The target is MraZ, a bacterial transcriptional regulator, here from Spirochaetales. Its site combines a patch rich in aromatic side chains, several acidic residues nearby, and a C-terminal helix with a hydrophobic face.

Target sequence: MLLTGEYIVRIDEKGRVSIPSKLRALLGVSQVVVTKGFDGECLAIFTPQFFDETVTNAIAGADGLQILSPTVRKFTRKFVSPSQNVDLDSNGRINIPPSLREHAQLELKQEIVLIGMGKYIELWNKEKYEALDSDESISDLAQELSRMNRS

The starting design is a three-helix minibinder of 67 residues: SEEEEALKAIIEFAEKNEDENVDLRFFLQQLSEAGDDKELRRRLLKRRLKVLIQKAKEIQAKKKKKQ

Structure prediction before any mutation:
Amino acid sequence: MLLTGEYIVRIDEKGRVSIPSKLRALLGVSQVVVTKGFDGECLAIFTPQFFDETVTNAIAGADGLQILSPTVRKFTRKFVSPSQNVDLDSNGRINIPPSLREHAQLELKQEIVLIGMGKYIELWNKEKYEALDSDESISDLAQELSRMNRS
Amino acid sequence: SEEEEALKAIIEFAEKNEDENVDLRFFLQQLSEAGDDKELRRRLLKRRLKVLIQKAKEIQAKKKKKQ
């Protein structure tokens, strides 16, 4: 079953976030991996197994030694190196490490948004999440990228 | 379709900028894991396009500084 839904929760004064019971049941684990979001100023939350599989698949190359390439090191530094294993407490909360809170601009006692992304969860500052829903057209963005890429 | 148009632009960017190939593989896997959820796929595509446009702007700025 896929992780779905958008949930507004509050990060508490100790930096803890409650994982909604529906998402917690689907995760089915007592420890998660938390890291920086890939394409945003957010956090990504994975089961340890899916994190390992996703990273392995991304760095797999046709030439077995490409794991040492500058491109792999850049991806690893951005996505793998900041990751931390975090336990869910008996109340289903995870404590967000301070460095990751800073990356995602999470203030204590503020509302945040948890988003099911199929196989993982994103955690967003609520205001930043709402800003992502601008009316920009995907077609317009694709054309802009293609134009800039040709120059 | 707009998804096909977006994917074409994203893939072409990675082809021209060799250091994007791991990021592309990761993105394509995340898009695949979204399955039939069209809204989630749309969000992923839009976010990726915005990130790459910003990277393209940075590349252009670096070229102007060398001149």

All structures and effects on binding described here come from calculation, not experiment. Each variant is made from the working design, the best so far, which is initially the starting sequence. Mutated residues are always the binder's, and the partners they touch are the target's.

The first variant combines E20L, K46Y and V51I. Glu20 grazes target Thr71, Lys46 hydrogen-bonds to the backbone of Ser134 and Glu136, and Val51 rests on Asp39. Predicted binding is weaker. Tyr46 bonds to Leu132 and Ser134 instead, and binder Arg25 loses its bonds to the target backbone, which may contribute.

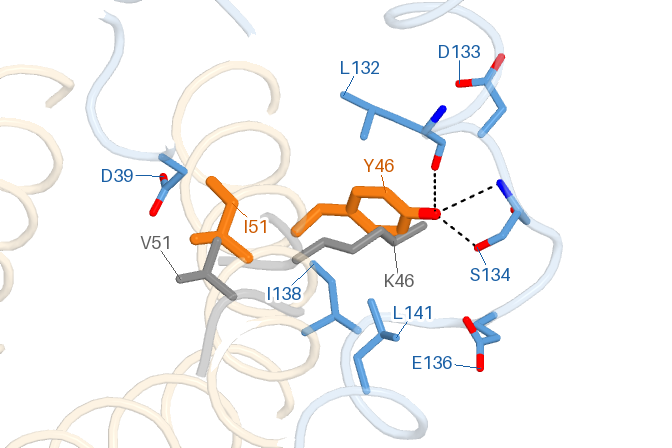
K46Y and V51I, with old side chains in gray and new ones in orange, near target Asp39, Leu132, Ser134 and Glu136 in blue. Dashes in these pictures mark polar contacts in a single prediction; the text goes by what most predictions agree on, which may be fewer bonds.

F13I, R25W and F26W alter Phe13, which lies on target Leu145 and Asn149; Arg25, which bonds to the backbone of Ala58 and Ala60; and Phe26, which sits among Phe38, Thr54, Ala58, Phe75 and Phe79. The variant ranks worse. Ile13 keeps its partners and both tryptophans find aromatic neighbors, but the added bulk may not repay the lost backbone bonds.

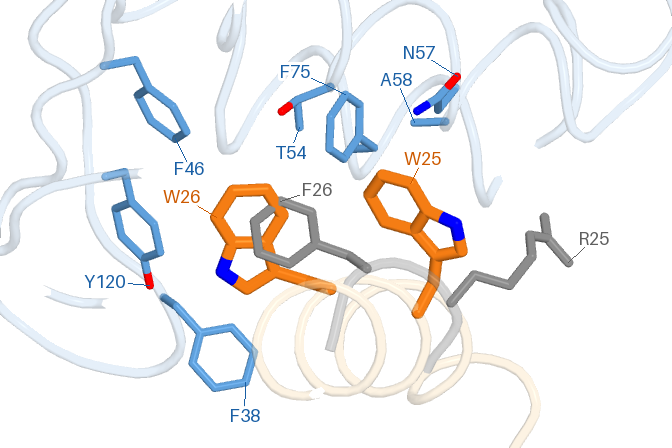
F26W and R25W with target Phe38, Phe46, Ala58 and Phe75.

In helix 3, L49V and L52D replace Leu49, which touches target Ile138, Leu141 and Ala142, and Leu52, which touches Leu145. The predicted effect is negative. Val49 reaches only Leu141 and Leu145, and Asp52 puts a charge against Leu145, probably a poor match for this greasy face.

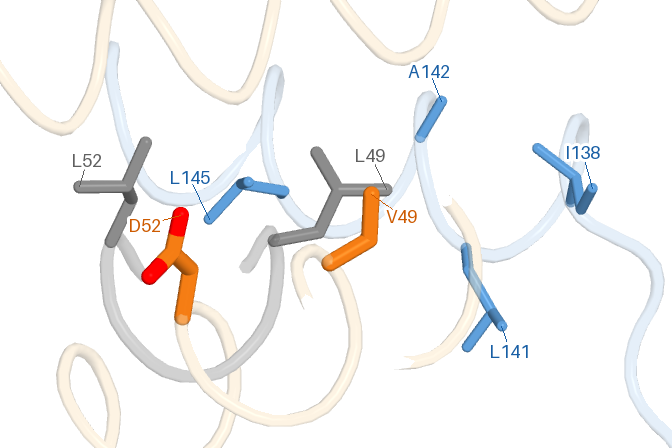
L49V and L52D with target Ile138, Leu141, Ala142 and Leu145.

K16R changes a lysine bonded to the backbone of target Asn149, and F26N changes the ring in the aromatic patch. Predicted binding is much weaker. Arg16 preserves the bond, whereas Asn26 hardly reaches the patch. Leaving that surface uncovered is the likely cost.

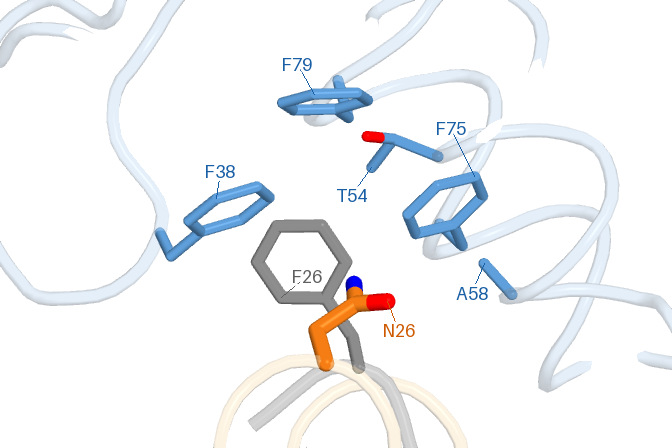
F26N with target Phe38, Thr54, Ala58, Phe75 and Phe79.

The next variant carries N21R, R48Q and L52N. Asn21 brushes target Thr71, Arg48 lies against Phe38 and forms a salt bridge with Asp39, and Leu52 covers Leu145. The calculation strongly disfavors it. Neither Arg21 nor Gln48 holds a contact, and polar Asn52 faces Leu145, so both charge pairing and hydrophobic burial probably suffer.

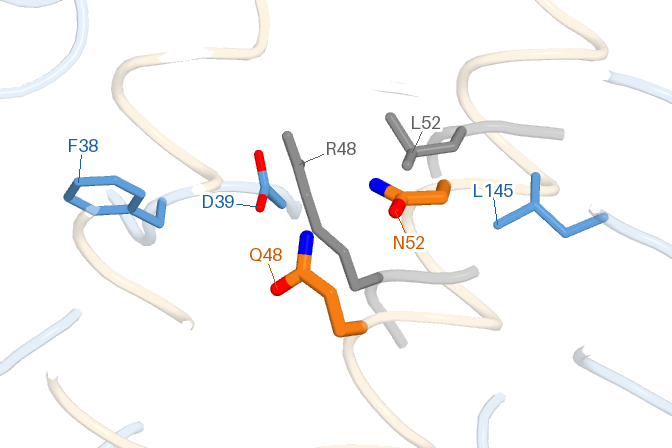
R48Q and L52N with target Phe38, Asp39 and Leu145.

A6T and N17Y change residues in faint contact with the target's C-terminal helix, while K57R changes a lysine resting on Met148. This combination ranks worse. Thr6 meets Ile138 and Arg57 gains a salt bridge to Glu144, but binder Glu5 loses target Ser139 and Ala142, suggesting that helix 1 sits less well.

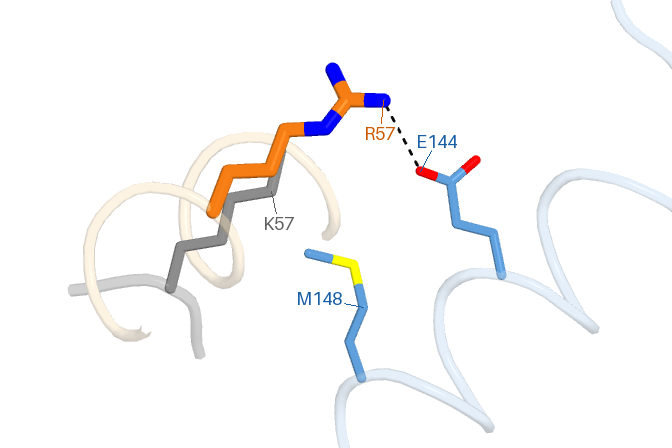
K57R with target Glu144 and Met148.

E18Q and R48K replace a glutamate just within reach of target Thr71 and the arginine on Phe38 and Asp39. Predicted binding weakens. Gln18 has no stable partner, and Lys48 keeps the salt bridge but misses Phe38, so charge alone may not replace arginine in this setting.

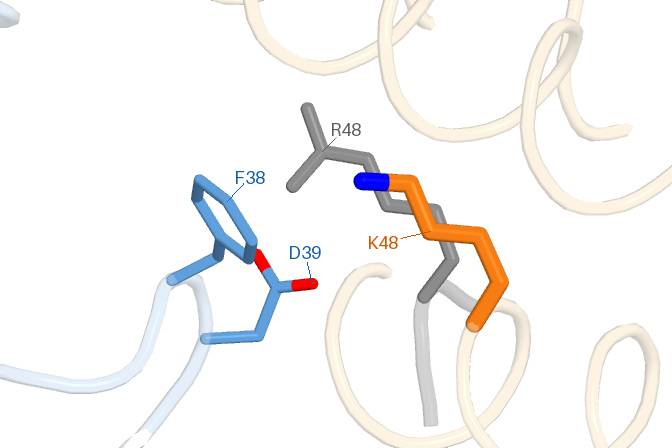
R48K with target Phe38 and Asp39.

E12A, F13V and D19E come together. The backbone of Glu12 bonds to target Asn149, Phe13 covers Leu145 and Asn149, and Asp19 pairs with Lys74. The variant is disfavored by the calculation. All three replacements keep those partners, so their contacts do not explain the result.

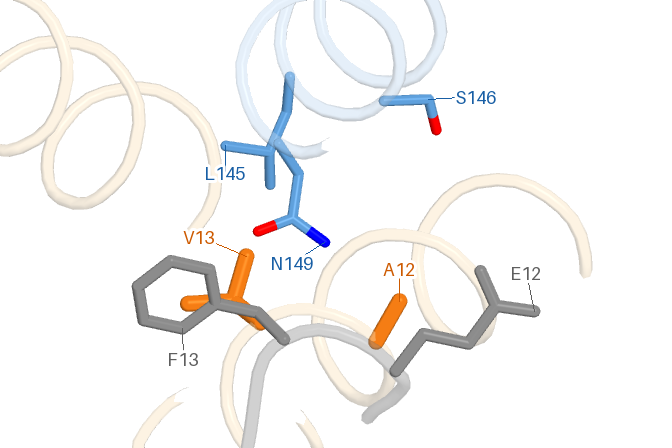
F13V and E12A with target Leu145, Ser146 and Asn149.

F26L, L44Y and K57Y change the ring in the aromatic patch, a leucine on target Met117 and the lysine on Met148. The predicted effect is strongly negative. Both tyrosines retain the old partners, and Tyr57 adds a bond to Glu144. Leu26 holds only Phe38 and Phe75, again pointing to reduced coverage of the patch.

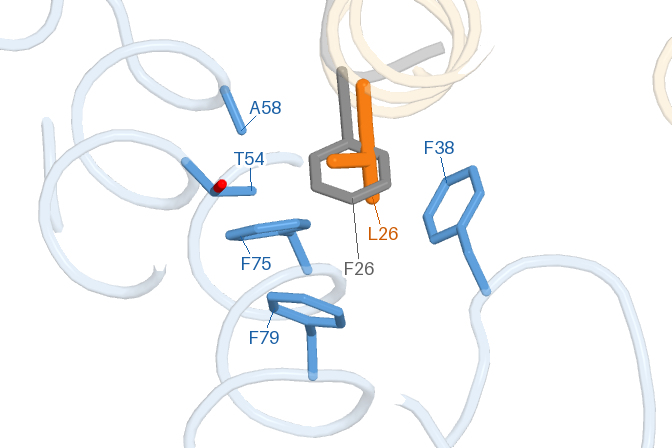
F26L with target Phe38, Thr54, Ala58, Phe75 and Phe79.

E2A and F27Y replace Glu2, which leans on target Ile138, and Phe27, which skims Phe38 and Asp39. The pair ranks worse. Ala2 scarcely reaches Ile138 and Tyr27 makes no lasting contact. Binder Lys50 also loses its salt bridge to target Glu136, and these small losses may add up.

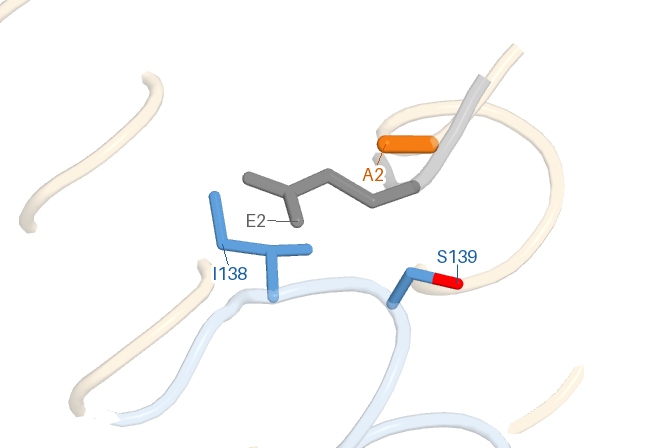
E2A with target Ile138 and Ser139.

A9L, F13L and R25N affect Ala9 on target Ala142, Phe13 on Leu145 and Asn149, and the backbone-bonding Arg25. Binding is predicted to be weaker. Leu9 adds Leu145 and Leu13 keeps its partners, but Asn25 merely rests on Ala58, probably too short to make arginine's bonds. Binder Glu5 loses contacts too.

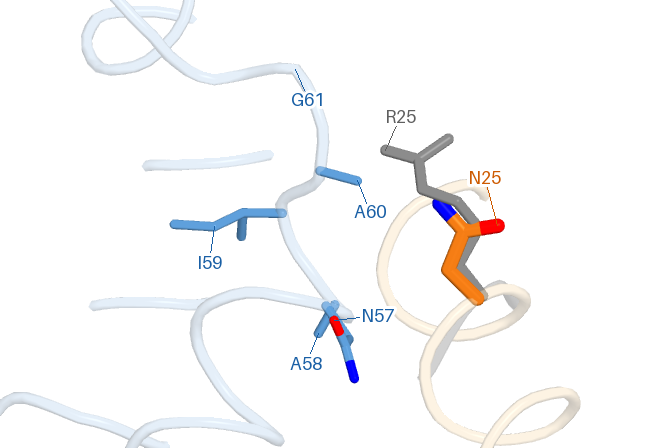
R25N with target Asn57 through Gly61.

V22S, R25K and R47G alter Val22, nestled among target Ala58, Ile59, Thr71, Val72 and Phe75; Arg25, bonded to Ala58 and Ala60; and Arg47, which pairs with Glu122 and lies on Trp124. The variant ranks far worse. Ser22 keeps only Ala58 and Phe75, Lys25 retains one backbone bond, and Gly47 loses both partners. Glycine may also destabilize helix 3.

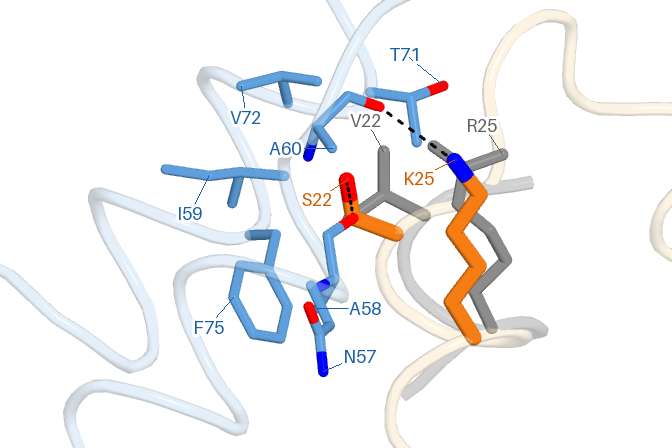
V22S and R25K with target Ala58, Ile59, Ala60 and Phe75.

E2R and R42V change two residues touching target Ile138, and L40P changes one on Met117. The calculation disfavors this variant heavily. No reliable binding arrangement emerges, so the new contacts are unknown. Proline might disturb the start of helix 3, but its effect is not isolated.

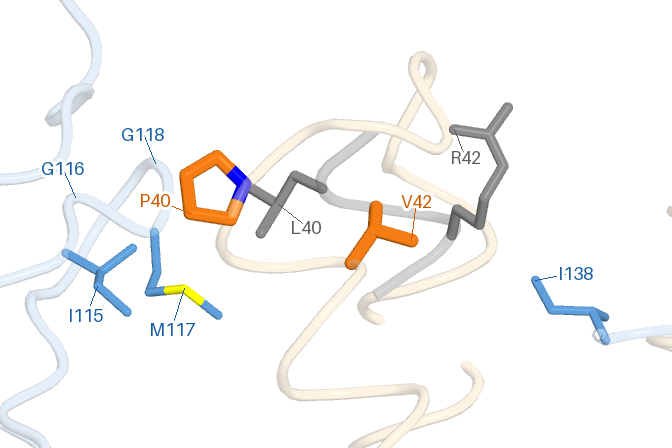
L40P and R42V laid onto the working design's pose, near target Met117 and Ile138.

I10Y and Q30Y replace Ile10, at the fringe of target Leu145, and Gln30, which touches Tyr120. The predicted effect is negative. Tyr10 stays peripheral, while Tyr30 reaches Phe38, Phe46 and Tyr120. Losses elsewhere, at target Asn149 and Ala60, may outweigh that gain.

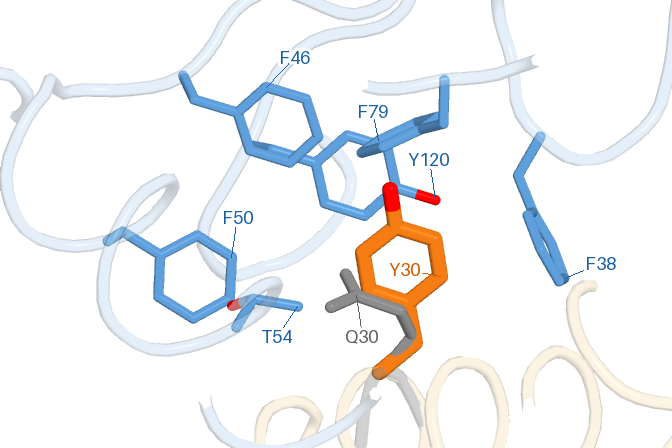
Q30Y with target Phe38, Phe46 and Tyr120.

E2L and Q29N replace Glu2 on target Ile138 and Gln29, which hydrogen-bonds to Asn57. Predicted binding is stronger, and this becomes the working design. Binder Leu2 lies on target Ser139, while Asn29 only grazes Phe50, Thr54 and Asn57. A new bond from binder Gln30 to target Tyr120 appears, but it also arose in disfavored variants, so the contacts offer no clear explanation.

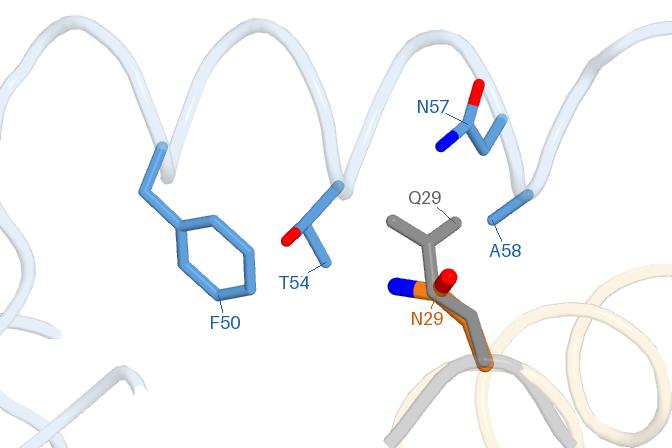
Q29N with target Phe50, Thr54, Asn57 and Ala58.

On that background, V22P, R48Q and V51I change the valine near target Ile59 and Phe75, the arginine on Phe38 and Asp39, and the valine on Asp39. The result ranks far worse. Ile51 keeps its partner, but Pro22 loses Ile59 and Val72, and Gln48 disengages. Both variants containing R48Q fare very poorly, which suggests that the salt bridge matters, though neither isolates it.

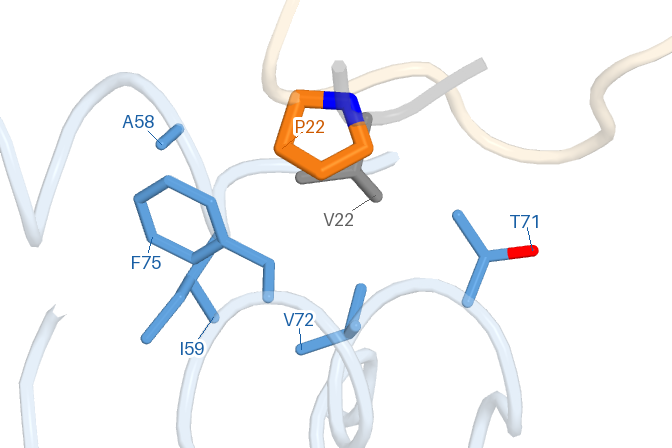
V22P with target Ala58, Ile59, Thr71, Val72 and Phe75.

D23Y, F26A and Q30F run along one face of helix 2. Asp23 touches target Phe38 and pairs with Lys78, Phe26 fills the aromatic patch, and Gln30 bonds to Tyr120. The calculation favors the variant, and all three mutations join the working design. Tyr23 gives up the salt bridge and lies on Phe38 and Phe75, Ala26 touches Phe38, and Phe30 spreads over Phe38, Phe46, Phe50, Thr54 and Tyr120. Two flanking rings appear to take over from the central one, with alanine perhaps making room. That would explain why losing Phe26 is tolerable here, whereas Asn26 and Leu26 had no such support.

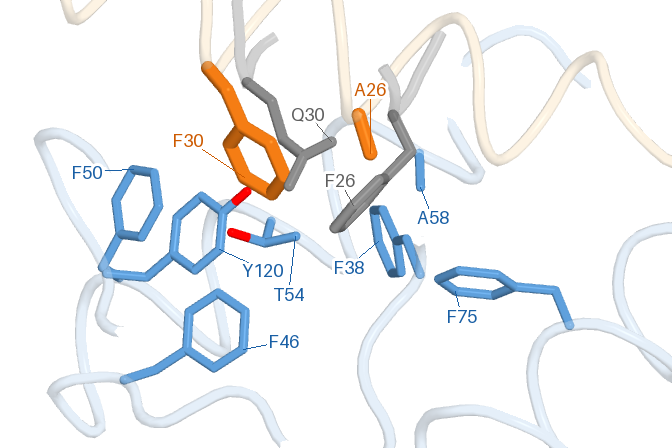
F26A and Q30F with target Phe38, Phe46, Phe50, Phe75 and Tyr120.

V51I and K57R revisit the valine on target Asp39 and the lysine on Met148. Predicted binding is essentially unchanged, and neither mutation is kept. Ile51 only brushes Phe38 and Asp39, while Arg57 adds a salt bridge to Glu144. That bridge may be worth little, or the two effects may cancel.

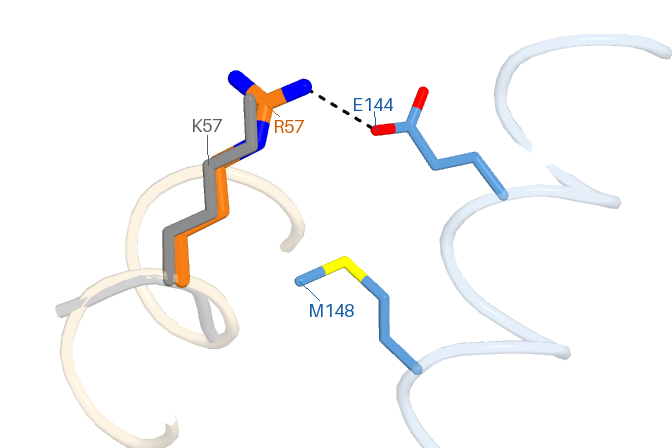
K57R with target Glu144 and Met148.

The best design overall carries E2L, D23Y, F26A, Q29N and Q30F, ranks better than the start, and has a confidently predicted interface: SLEEEALKAIIEFAEKNEDENVYLRAFLNFLSEAGDDKELRRRLLKRRLKVLIQKAKEIQAKKKKKQ

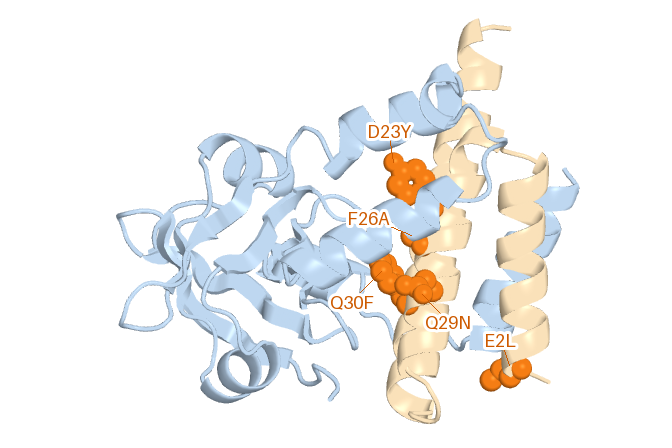
The final complex, with the target in pale blue, the binder in pale orange and side chains that differ from the start as orange spheres.

Against MraZ, the predictions favor broad hydrophobic coverage of the patch around target Phe38. The preferred arrangement on binder helix 2 has aromatic rings at 23 and 30 around a small residue at 26, tested only as a set, with valine retained at 22 and arginine at 25 to reach the target backbone. Binder Leu2 and Asn29 are favored as a pair, for reasons that remain unclear.

Along the target's C-terminal helix, the predictions favor keeping large hydrophobic side chains at binder positions 13, 49 and 52. They also favor retaining binder Lys46 for its backbone bonds, and arginines at 47 and 48 opposite target Glu122 and Asp39. Judging from mutations made in combination, the changes to avoid are shrinking position 26 without supplying rings nearby, making 22 or 52 polar, removing the charge at 47 or 48, and putting proline or glycine into the contact helices.